The starting design is an antibody Fv that sits across loops and neighbouring helices of its target, a Brassicaceae bifunctional inhibitor/plant lipid transfer protein/seed storage helical domain-containing protein. All structures and binding changes here are computed, not measured.

Target: MAHPCGRTFLSALIQLVPCRPSVAPFSTLSPNMLCCAAIKTLGQPCLCVLAKGPPVAGVDRTLALQLPGKCSANFPPCDMLKVVKPVL

Starting design: VH: QVQLVQSGGEVKKPGASVKVSCKASGYTSTNLDISWVRQAPGQGLEWMGWISSNYGITKYAQKVQGRVSMTIDTHTSTANMELRSLRSDDTAVYYCAKDTPYDPRWGAPYGMDVWGQGTTVTVSS VL: DVVMTQSPLSLPVTLGQPASISCRSSQSLLDFFGDTYLSWFQQRPGQSPRRLIYKVSNRDSGVPDRFSGSGSGTDFTLKISRVEAEDVGVYYCMQMLGYPATFGGGTKVEIK

Co-folded model of the target and the binder:
Amino acid sequence: MAHPCGRTFLSALIQLVPCRPSVAPFSTLSPNMLCCAAIKTLGQPCLCVLAKGPPVAGVDRTLALQLPGKCSANFPPCDMLKVVKPVL
Amino acid sequence: QVQLVQSGGEVKKPGASVKVSCKASGYTSTNLDISWVRQAPGQGLEWMGWISSNYGITKYAQKVQGRVSMTIDTHTSTANMELRSLRSDDTAVYYCAKDTPYDPRWGAPYGMDVWGQGTTVTVSS
Amino acid sequence: DVVMTQSPLSLPVTLGQPASISCRSSQSLLDFFGDTYLSWFQQRPGQSPRRLIYKVSNRDSGVPDRFSGSGSGTDFTLKISRVEAEDVGVYYCMQMLGYPATFGGGTKVEIK
Repeated sequence: MAHPCGRTFLSALIQLVPCRPSVAPFSTLSPNMLCCAAIKTLGQPCLCVLAKGPPVAGVDRTLALQLPGKCSANFPPCDMLKVVKPVL
Repeated sequence: QVQLVQSGGEVKKPGASVKVSCKASGYTSTNLDISWVRQAPGQGLEWMGWISSNYGITKYAQKVQGRVSMTIDTHTSTANMELRSLRSDDTAVYYCAKDTPYDPRWGAPYGMDVWGQGTTVTVSS
Repeated sequence: DVVMTQSPLSLPVTLGQPASISCRSSQSLLDFFGDTYLSWFQQRPGQSPRRLIYKVSNRDSGVPDRFSGSGSGTDFTLKISRVEAEDVGVYYCMQMLGYPATFGGGTKVEIK
């Protein structure tokens, strides 16, 4: 089965290291340019899989889910409507 | 140089609500991130929750989830914590503490570097 | 929730002698990026807590160098190389790796 990130779960997380200041617990710093580039490169399906995957020590899931919006990526939400998601 | 000044102590009956304010002064950043921590008499420290002025984010401890509300008024640099449906085991000193999430030298957040003076809330019948 | 266990609960010390306080977490405090989110606080009698040490071993500004922190993973130590009268109080370890932030039960340092 193809992984939406196209590689291992770990390698996708490594590409998101520049996002650390924006997703650490107790942190609300705006994502920098490198973080937003990584978000756009990995894409919404990959980010949804990462957000639903195992907890990552030092990453707050709520803050991570807000990154696409903070980066103006216009990704649709990764919520419970995913089961009905390709409507079109 | 940053100081956190809290509202005065209060005596409440079970079932009532209390609102504790925490005003930051000497603060030059646009972000104000506050943890609330309480300490029952003769006991240790208990984290109650956290609020950020940035992006409107709050996190509450499960023990008080549903009974607590935290807000920040960025115009006055004042954080407020309201605890509803008070019980006798809510008797404690309530502290606000500044959680600065990012320091350029460290690259990662660290918290609770400045604390308010504490607000004693006594819940008794 | 991460449980933080301190020992001893009470630590009588002689002025000028070293003191050592242990803190153990129920899970590793190491994050994905290699940082460890363990802090130490001092609460003198009748005062608010004061942060002494963050990220295991970094002293805050104005904290005397007789205070040092060490450890990794789940086991951490606060040491006072030579205890002074002003060091009386309760010491807490705390983790902020994730929500909720949690504190140890405290160690009361007293002069004997």

Numbering is sequential along each chain. H: and L: mark the binder's heavy and light chains, and unprefixed residues are the target's.

H:Trp47, H:Trp50, L:Met96 and L:Tyr99 surround Phe26, while CDR-H2 hydrogen-bonds to nearby Thr28. CDR-L1 sets two phenylalanines against a hydrophobic patch and two aspartates against Arg20. H:Lys59 pairs with Asp60.

Versus the parent, the H:p.Asp33Tyr, L:p.Tyr99Phe variant is probably a much weaker binder. In CDR-H1, H:Asp33 only grazes Phe26 and Thr28. In CDR-L3, L:Tyr99 hydrogen-bonds to the Phe26 backbone, which phenylalanine's ring cannot do. The variant has no reliable pose, so the cause stays open.

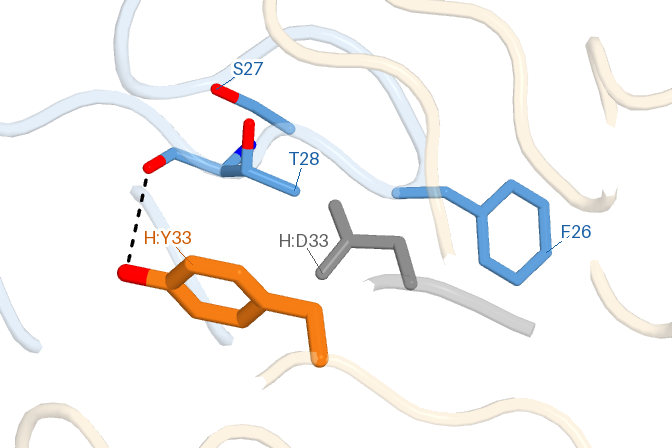
H:p.Asp33Tyr beside Phe26, Ser27 and Thr28, with the old side chain gray, the new one orange and target residues blue. Only one of the repeated predictions is pictured each time, with dashes for its possible hydrogen bonds; the text goes by what most predictions agree on, which may be fewer bonds.

Should the binder carry H:p.Trp50Leu, H:p.Asn54Gln and L:p.Leu97Asn, its predicted affinity falls sharply. Leucine offers less surface than the tryptophan covering Phe26 and Thr28, glutamine lengthens an amide bonded to the Thr28 backbone, and asparagine puts polarity against Ala57. With the pose uncertain, any could be responsible.

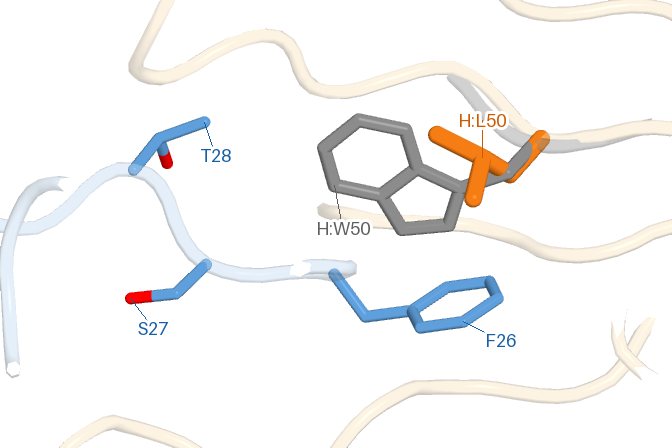
H:p.Trp50Leu near Phe26 and Thr28, overlaid on the parent's pose.

Assessed with H:p.Pro101Thr and H:p.Pro109Trp, the binder is predicted to badly underperform the parent. H:Pro109 rests on Ser27, whereas H:Pro101 has no persistent contact. Losing both prolines may loosen CDR-H3, though no dependable pose confirms this.

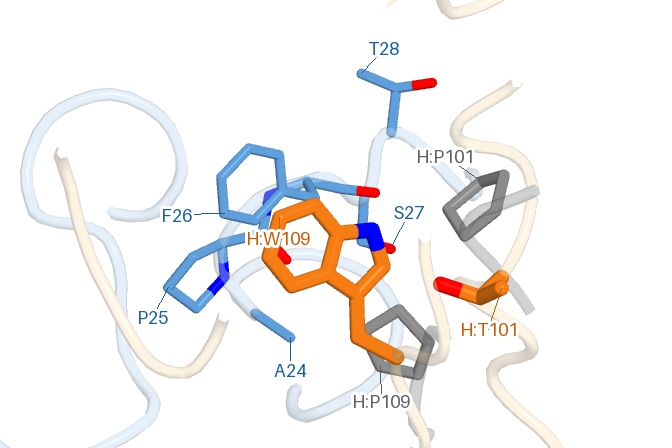
H:p.Pro109Trp and H:p.Pro101Thr beside Ala24 through Thr28, superimposed on the parent's pose.

The expected consequence of H:p.Tyr55Asp, L:p.Phe33Ile and L:p.Asp35Glu is greatly weakened binding. H:Tyr55 touches Thr28 and Lys70 and bonds to Ser30. L:Phe33 covers Val17, Arg20 and Val59, and L:Asp35 forms a salt bridge with Arg20. The pose is unresolved, but preserving hydrophobicity and charge in CDR-L1 may not be enough if shape changes.

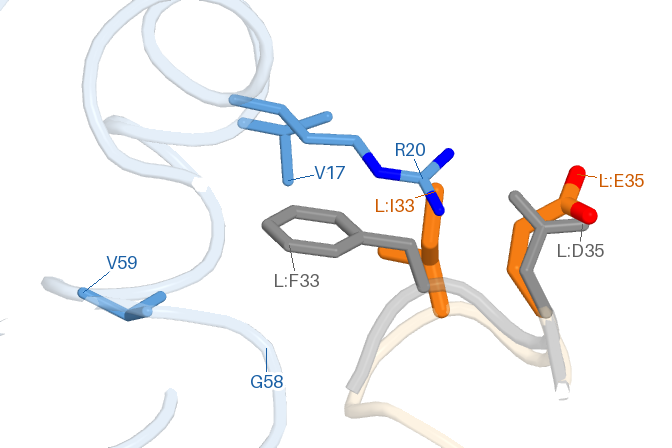
L:p.Phe33Ile and L:p.Asp35Glu near Val17, Arg20 and Val59, placed on the parent's pose.

The modelled effect of H:p.Ser35Val and L:p.Leu30Tyr on target engagement is a large reduction. The original residues merely brush Phe26 and Ala57, respectively, and the variant cannot be placed reliably. Contacts do not explain this result.

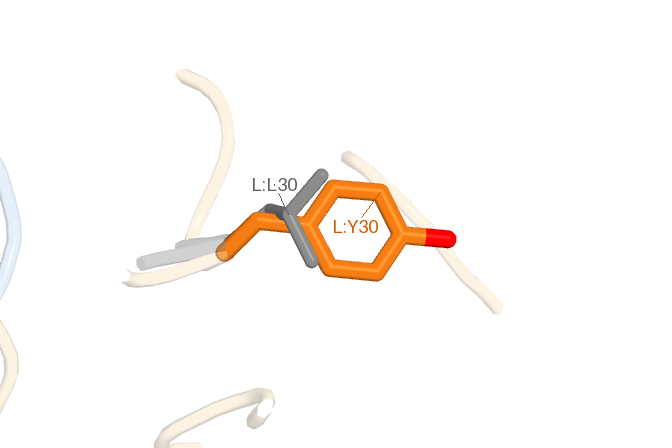
L:p.Leu30Tyr on the parent's pose, with no target residue close enough to draw.

Against the parent, the H:p.Ser52Asp, H:p.Tyr55Phe variant is likely to bind far more weakly. A carboxylate replaces the small hydroxyl bonded to Thr28, and phenylalanine lacks tyrosine's hydroxyl for Ser30. A charge crowded against Thr28 could be costly, but the pose is too uncertain to tell.

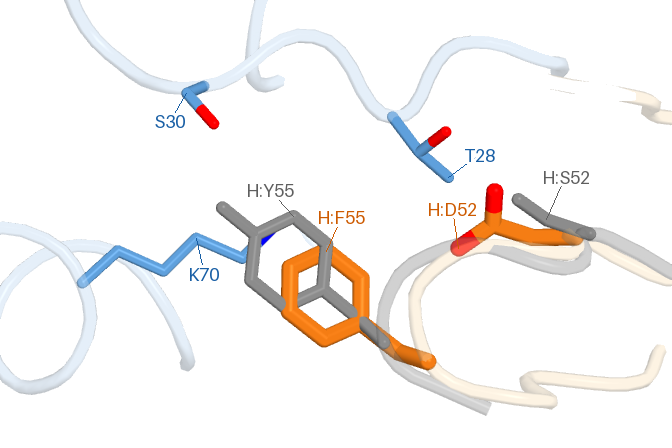
H:p.Tyr55Phe and H:p.Ser52Asp near Thr28, Ser30 and Lys70, overlaid on the parent's pose.

If the binder takes H:p.Pro101Asn, H:p.Gly107Ala and L:p.Phe32Leu, its affinity is expected to fall. The CDR-H3 residues contribute little directly, with H:Gly107 just skimming Arg20. L:Phe32 spans Leu10, Leu13 and Val56, a patch leucine may fill less well, although the new contacts are uncertain.

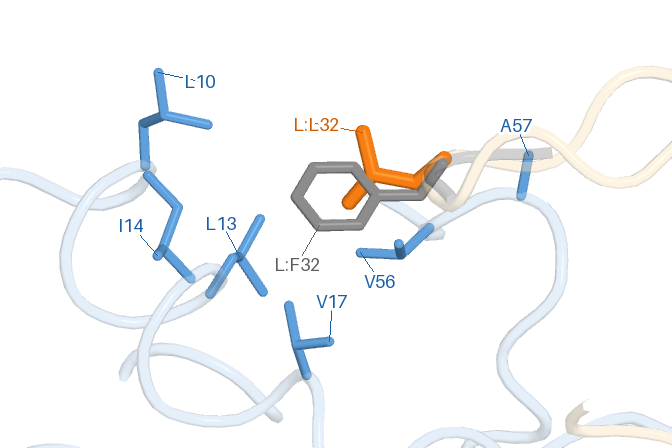
L:p.Phe32Leu beside Leu10, Leu13, Val56 and Ala57.

With H:p.Asn54Ser and H:p.Lys59His, the binder performs far below the parent in the prediction. Serine may not reach the Thr28 backbone as asparagine does. Histidine, shorter and mostly neutral, is a doubtful substitute for lysine's bonds to Asp60 and Thr62. No clear pose emerges.

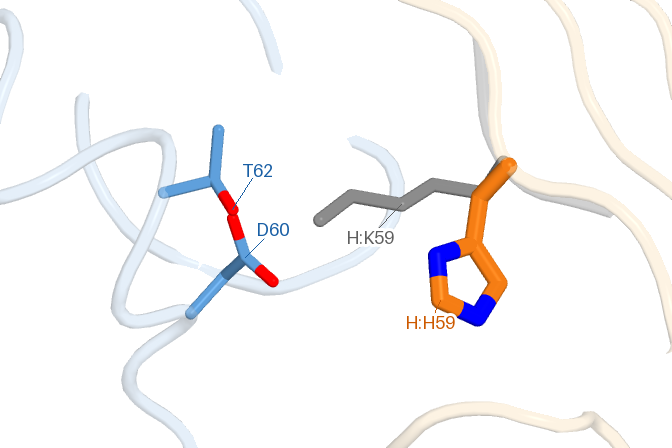
H:p.Lys59His near Asp60 and Thr62, set on the parent's pose.

The computed consequence of H:p.Asn54Arg, H:p.Tyr55Phe and L:p.Phe33Trp is weakened binding. Arginine brings length and charge to the Thr28 contact, the hydroxyl facing Ser30 disappears, and a larger ring must fit by Val17 and Val59. Crowding is plausible, but the placement is unreliable.

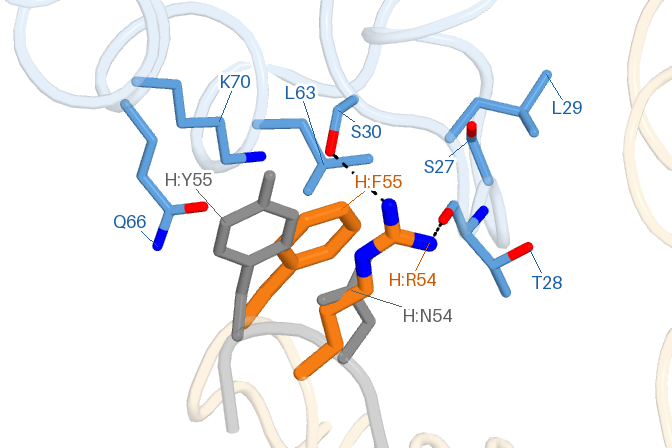
H:p.Tyr55Phe and H:p.Asn54Arg with Thr28, Ser30, Gln66 and Lys70.

The predicted effect of H:p.Asp99Leu, L:p.Asp31Val and L:p.Phe32Pro is reduced engagement. H:Asp99 scarcely meets Phe26, but L:Asp31 supplies a salt bridge to Arg20 that valine cannot. Proline removes both the L:Phe32 ring and the backbone NH available for bonding with Ala57. These losses may matter, though the pose remains unsettled.

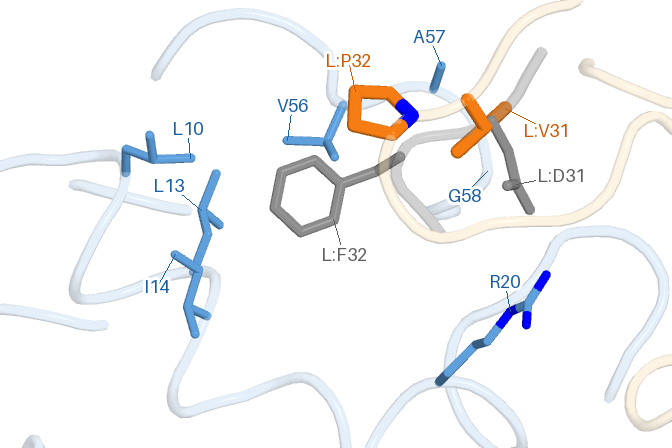
L:p.Phe32Pro and L:p.Asp31Val near Leu10, Leu13, Arg20 and Ala57, overlaid on the parent's pose.

Compared with the parent, the L:p.Met96Ser, L:p.Tyr99Phe variant is probably a far weaker binder. Both positions border Phe26. Serine withdraws hydrophobic surface and phenylalanine drops a hydroxyl, but without a trustworthy pose their effects cannot be separated.

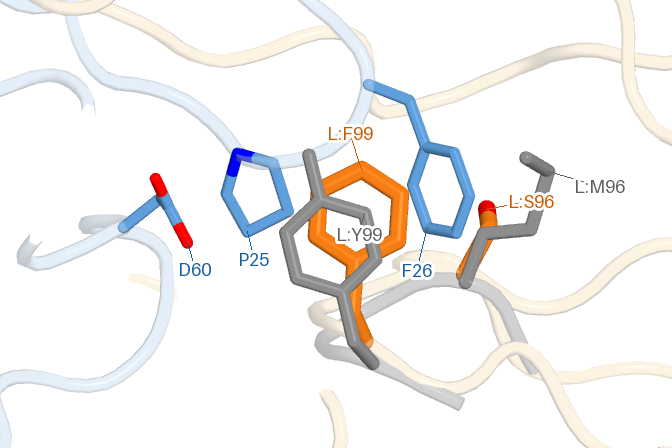
L:p.Tyr99Phe and L:p.Met96Ser around Pro25, Phe26 and Asp60, placed on the parent's pose.

Should the binder carry H:p.Asp33Tyr, H:p.Tyr55Gly and H:p.Asp99His, its predicted affinity rises. H:His99 rests against Phe26, which the aspartate only grazed, and H:Tyr33 lightly skirts Phe26 through Leu29. H:Gly55 gives up the tyrosine's contacts. Elsewhere H:Ile57 reaches Thr28 and L:Asp31 reaches Ala57, while H:Lys59 loses its Thr62 bond and L:Tyr99 leaves Asp60.

Replacing two carboxylates with rings may suit the nonpolar Phe26, though no mutation is isolated. H:p.Asp33Tyr also appears in the first trial, so its value may depend on its companions. This variant becomes the parent.

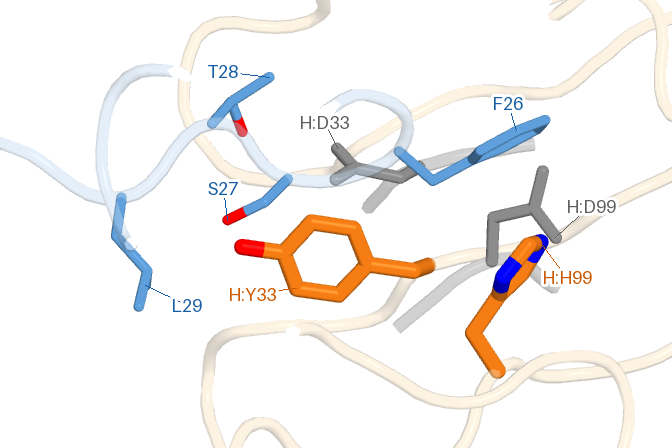
H:p.Asp33Tyr and H:p.Asp99His beside Phe26 through Leu29.

Assessed with L:p.Tyr37Asp and L:p.Gly98Gln, the binder is predicted to outperform the parent. The L:Tyr37 hydrogen bond to Arg20 goes, and the aspartate makes no lasting contact. L:Gln98 brushes Pro25, where glycine brushed Phe26 too. H:Trp50 gains Ser27 and L:Leu97 loses Ala57. Extra negative charge might favor Arg20 from a distance, but the contacts do not explain the gain. Both mutations carry forward.

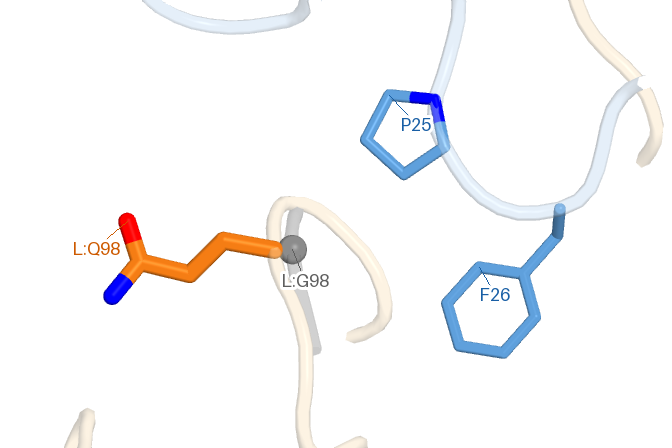
L:p.Gly98Gln next to Pro25 and Phe26.

The expected consequence of H:p.Thr100Ser, L:p.Gln98Gly and L:p.Tyr99Phe is severely weakened binding. H:Thr100 has no regular contact, L:Gln98 only skims Pro25, and L:Tyr99 bonds to the Phe26 backbone. Restoring glycine might loosen CDR-L3 as that bond goes, but the pose is undetermined.

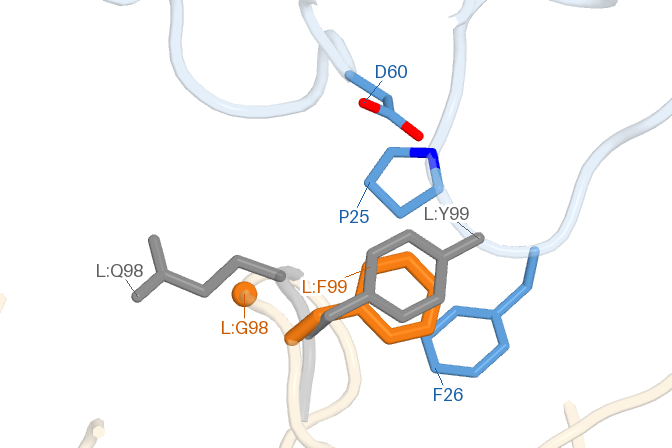
L:p.Tyr99Phe and L:p.Gln98Gly near Pro25, Phe26 and Asp60, superimposed on the parent's pose.

The modelled effect of H:p.Pro109Lys and L:p.Tyr99Phe is improved engagement. L:Phe99 loses the hydrogen bond but keeps its ring against Pro25, Phe26 and Asp60. H:Lys109 relinquishes proline's contacts with Phe26 and Ser27. H:Pro101 now meets Ser27 and H:Trp50 leaves it, while H:Ile57 regains Leu63 and H:Lys59 re-forms its Asp60 salt bridge.

The tyrosine hydroxyl is therefore dispensable here, and its loss alone is a poor explanation for the earlier setbacks. Neither mutation earns separate credit, and both enter the parent.

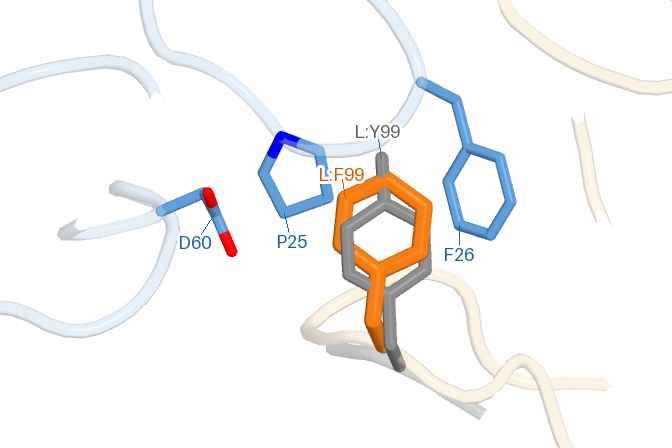
L:p.Tyr99Phe beside Pro25, Phe26 and Asp60.

Versus the parent, the H:p.Asn54Val, H:p.Tyr102Arg, L:p.Gln98Arg variant is probably much the weaker binder. Valine's side chain cannot bond to Thr28. H:Tyr102 by now lies against Arg20 and Pro21 and hydrogen-bonds to Arg20, so arginine there could be repelled. L:Gln98 only grazes Pro25 and Phe26. No firm pose tests these ideas, and the parent stays.

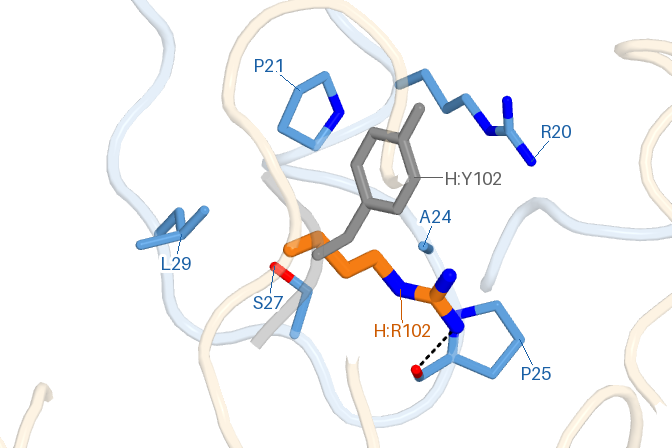
H:p.Tyr102Arg among Arg20, Pro21, Pro25 and Ser27.

The best design carries H:p.Asp33Tyr, H:p.Tyr55Gly, H:p.Asp99His, H:p.Pro109Lys, L:p.Tyr37Asp, L:p.Gly98Gln and L:p.Tyr99Phe. It is predicted to bind far better than the start, with a confidently modelled interface.

Final design: VH: QVQLVQSGGEVKKPGASVKVSCKASGYTSTNLYISWVRQAPGQGLEWMGWISSNGGITKYAQKVQGRVSMTIDTHTSTANMELRSLRSDDTAVYYCAKHTPYDPRWGAKYGMDVWGQGTTVTVSS VL: DVVMTQSPLSLPVTLGQPASISCRSSQSLLDFFGDTDLSWFQQRPGQSPRRLIYKVSNRDSGVPDRFSGSGSGTDFTLKISRVEAEDVGVYYCMQMLQFPATFGGGTKVEIK

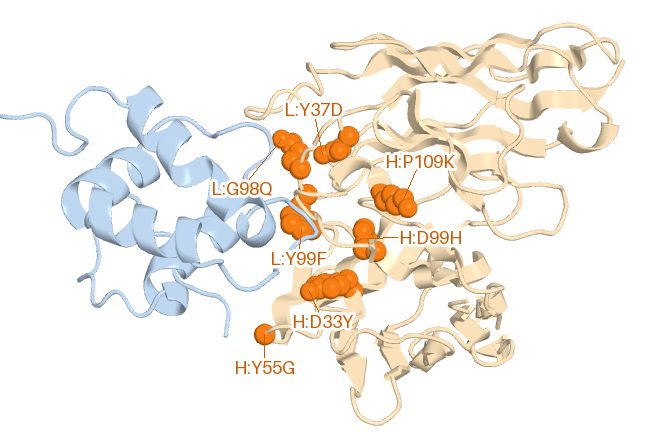
The final complex, with the target pale blue, the binder pale orange and side chains that differ from the start as orange spheres.

For this target, the predictions favor enclosing Phe26 with rings and nonpolar side chains: H:Trp47, H:Trp50, H:His99, L:Met96 and L:Phe99. Thr28 suits the small, neutral hydrogen-bonding partners H:Ser52 and H:Asn54, with H:Ile57 alongside. The patch formed by Leu10, Leu13, Val17, Val56 and Val59 takes the rings of L:Phe32 and L:Phe33. Arg20 pairs with L:Asp31, L:Asp35 and the hydroxyl of H:Tyr102, while Asp60 pairs with H:Lys59.

The starting contacts of H:Tyr55, H:Pro109 and L:Tyr37 can be surrendered in suitable combinations. The predictions argue against shrinking the hydrophobic side chains around Phe26, replacing H:Asn54 or either CDR-L1 phenylalanine, and removing acid or adding positive charge beside Arg20. Because every trial combines mutations, these preferences are inferences about the interface as a whole.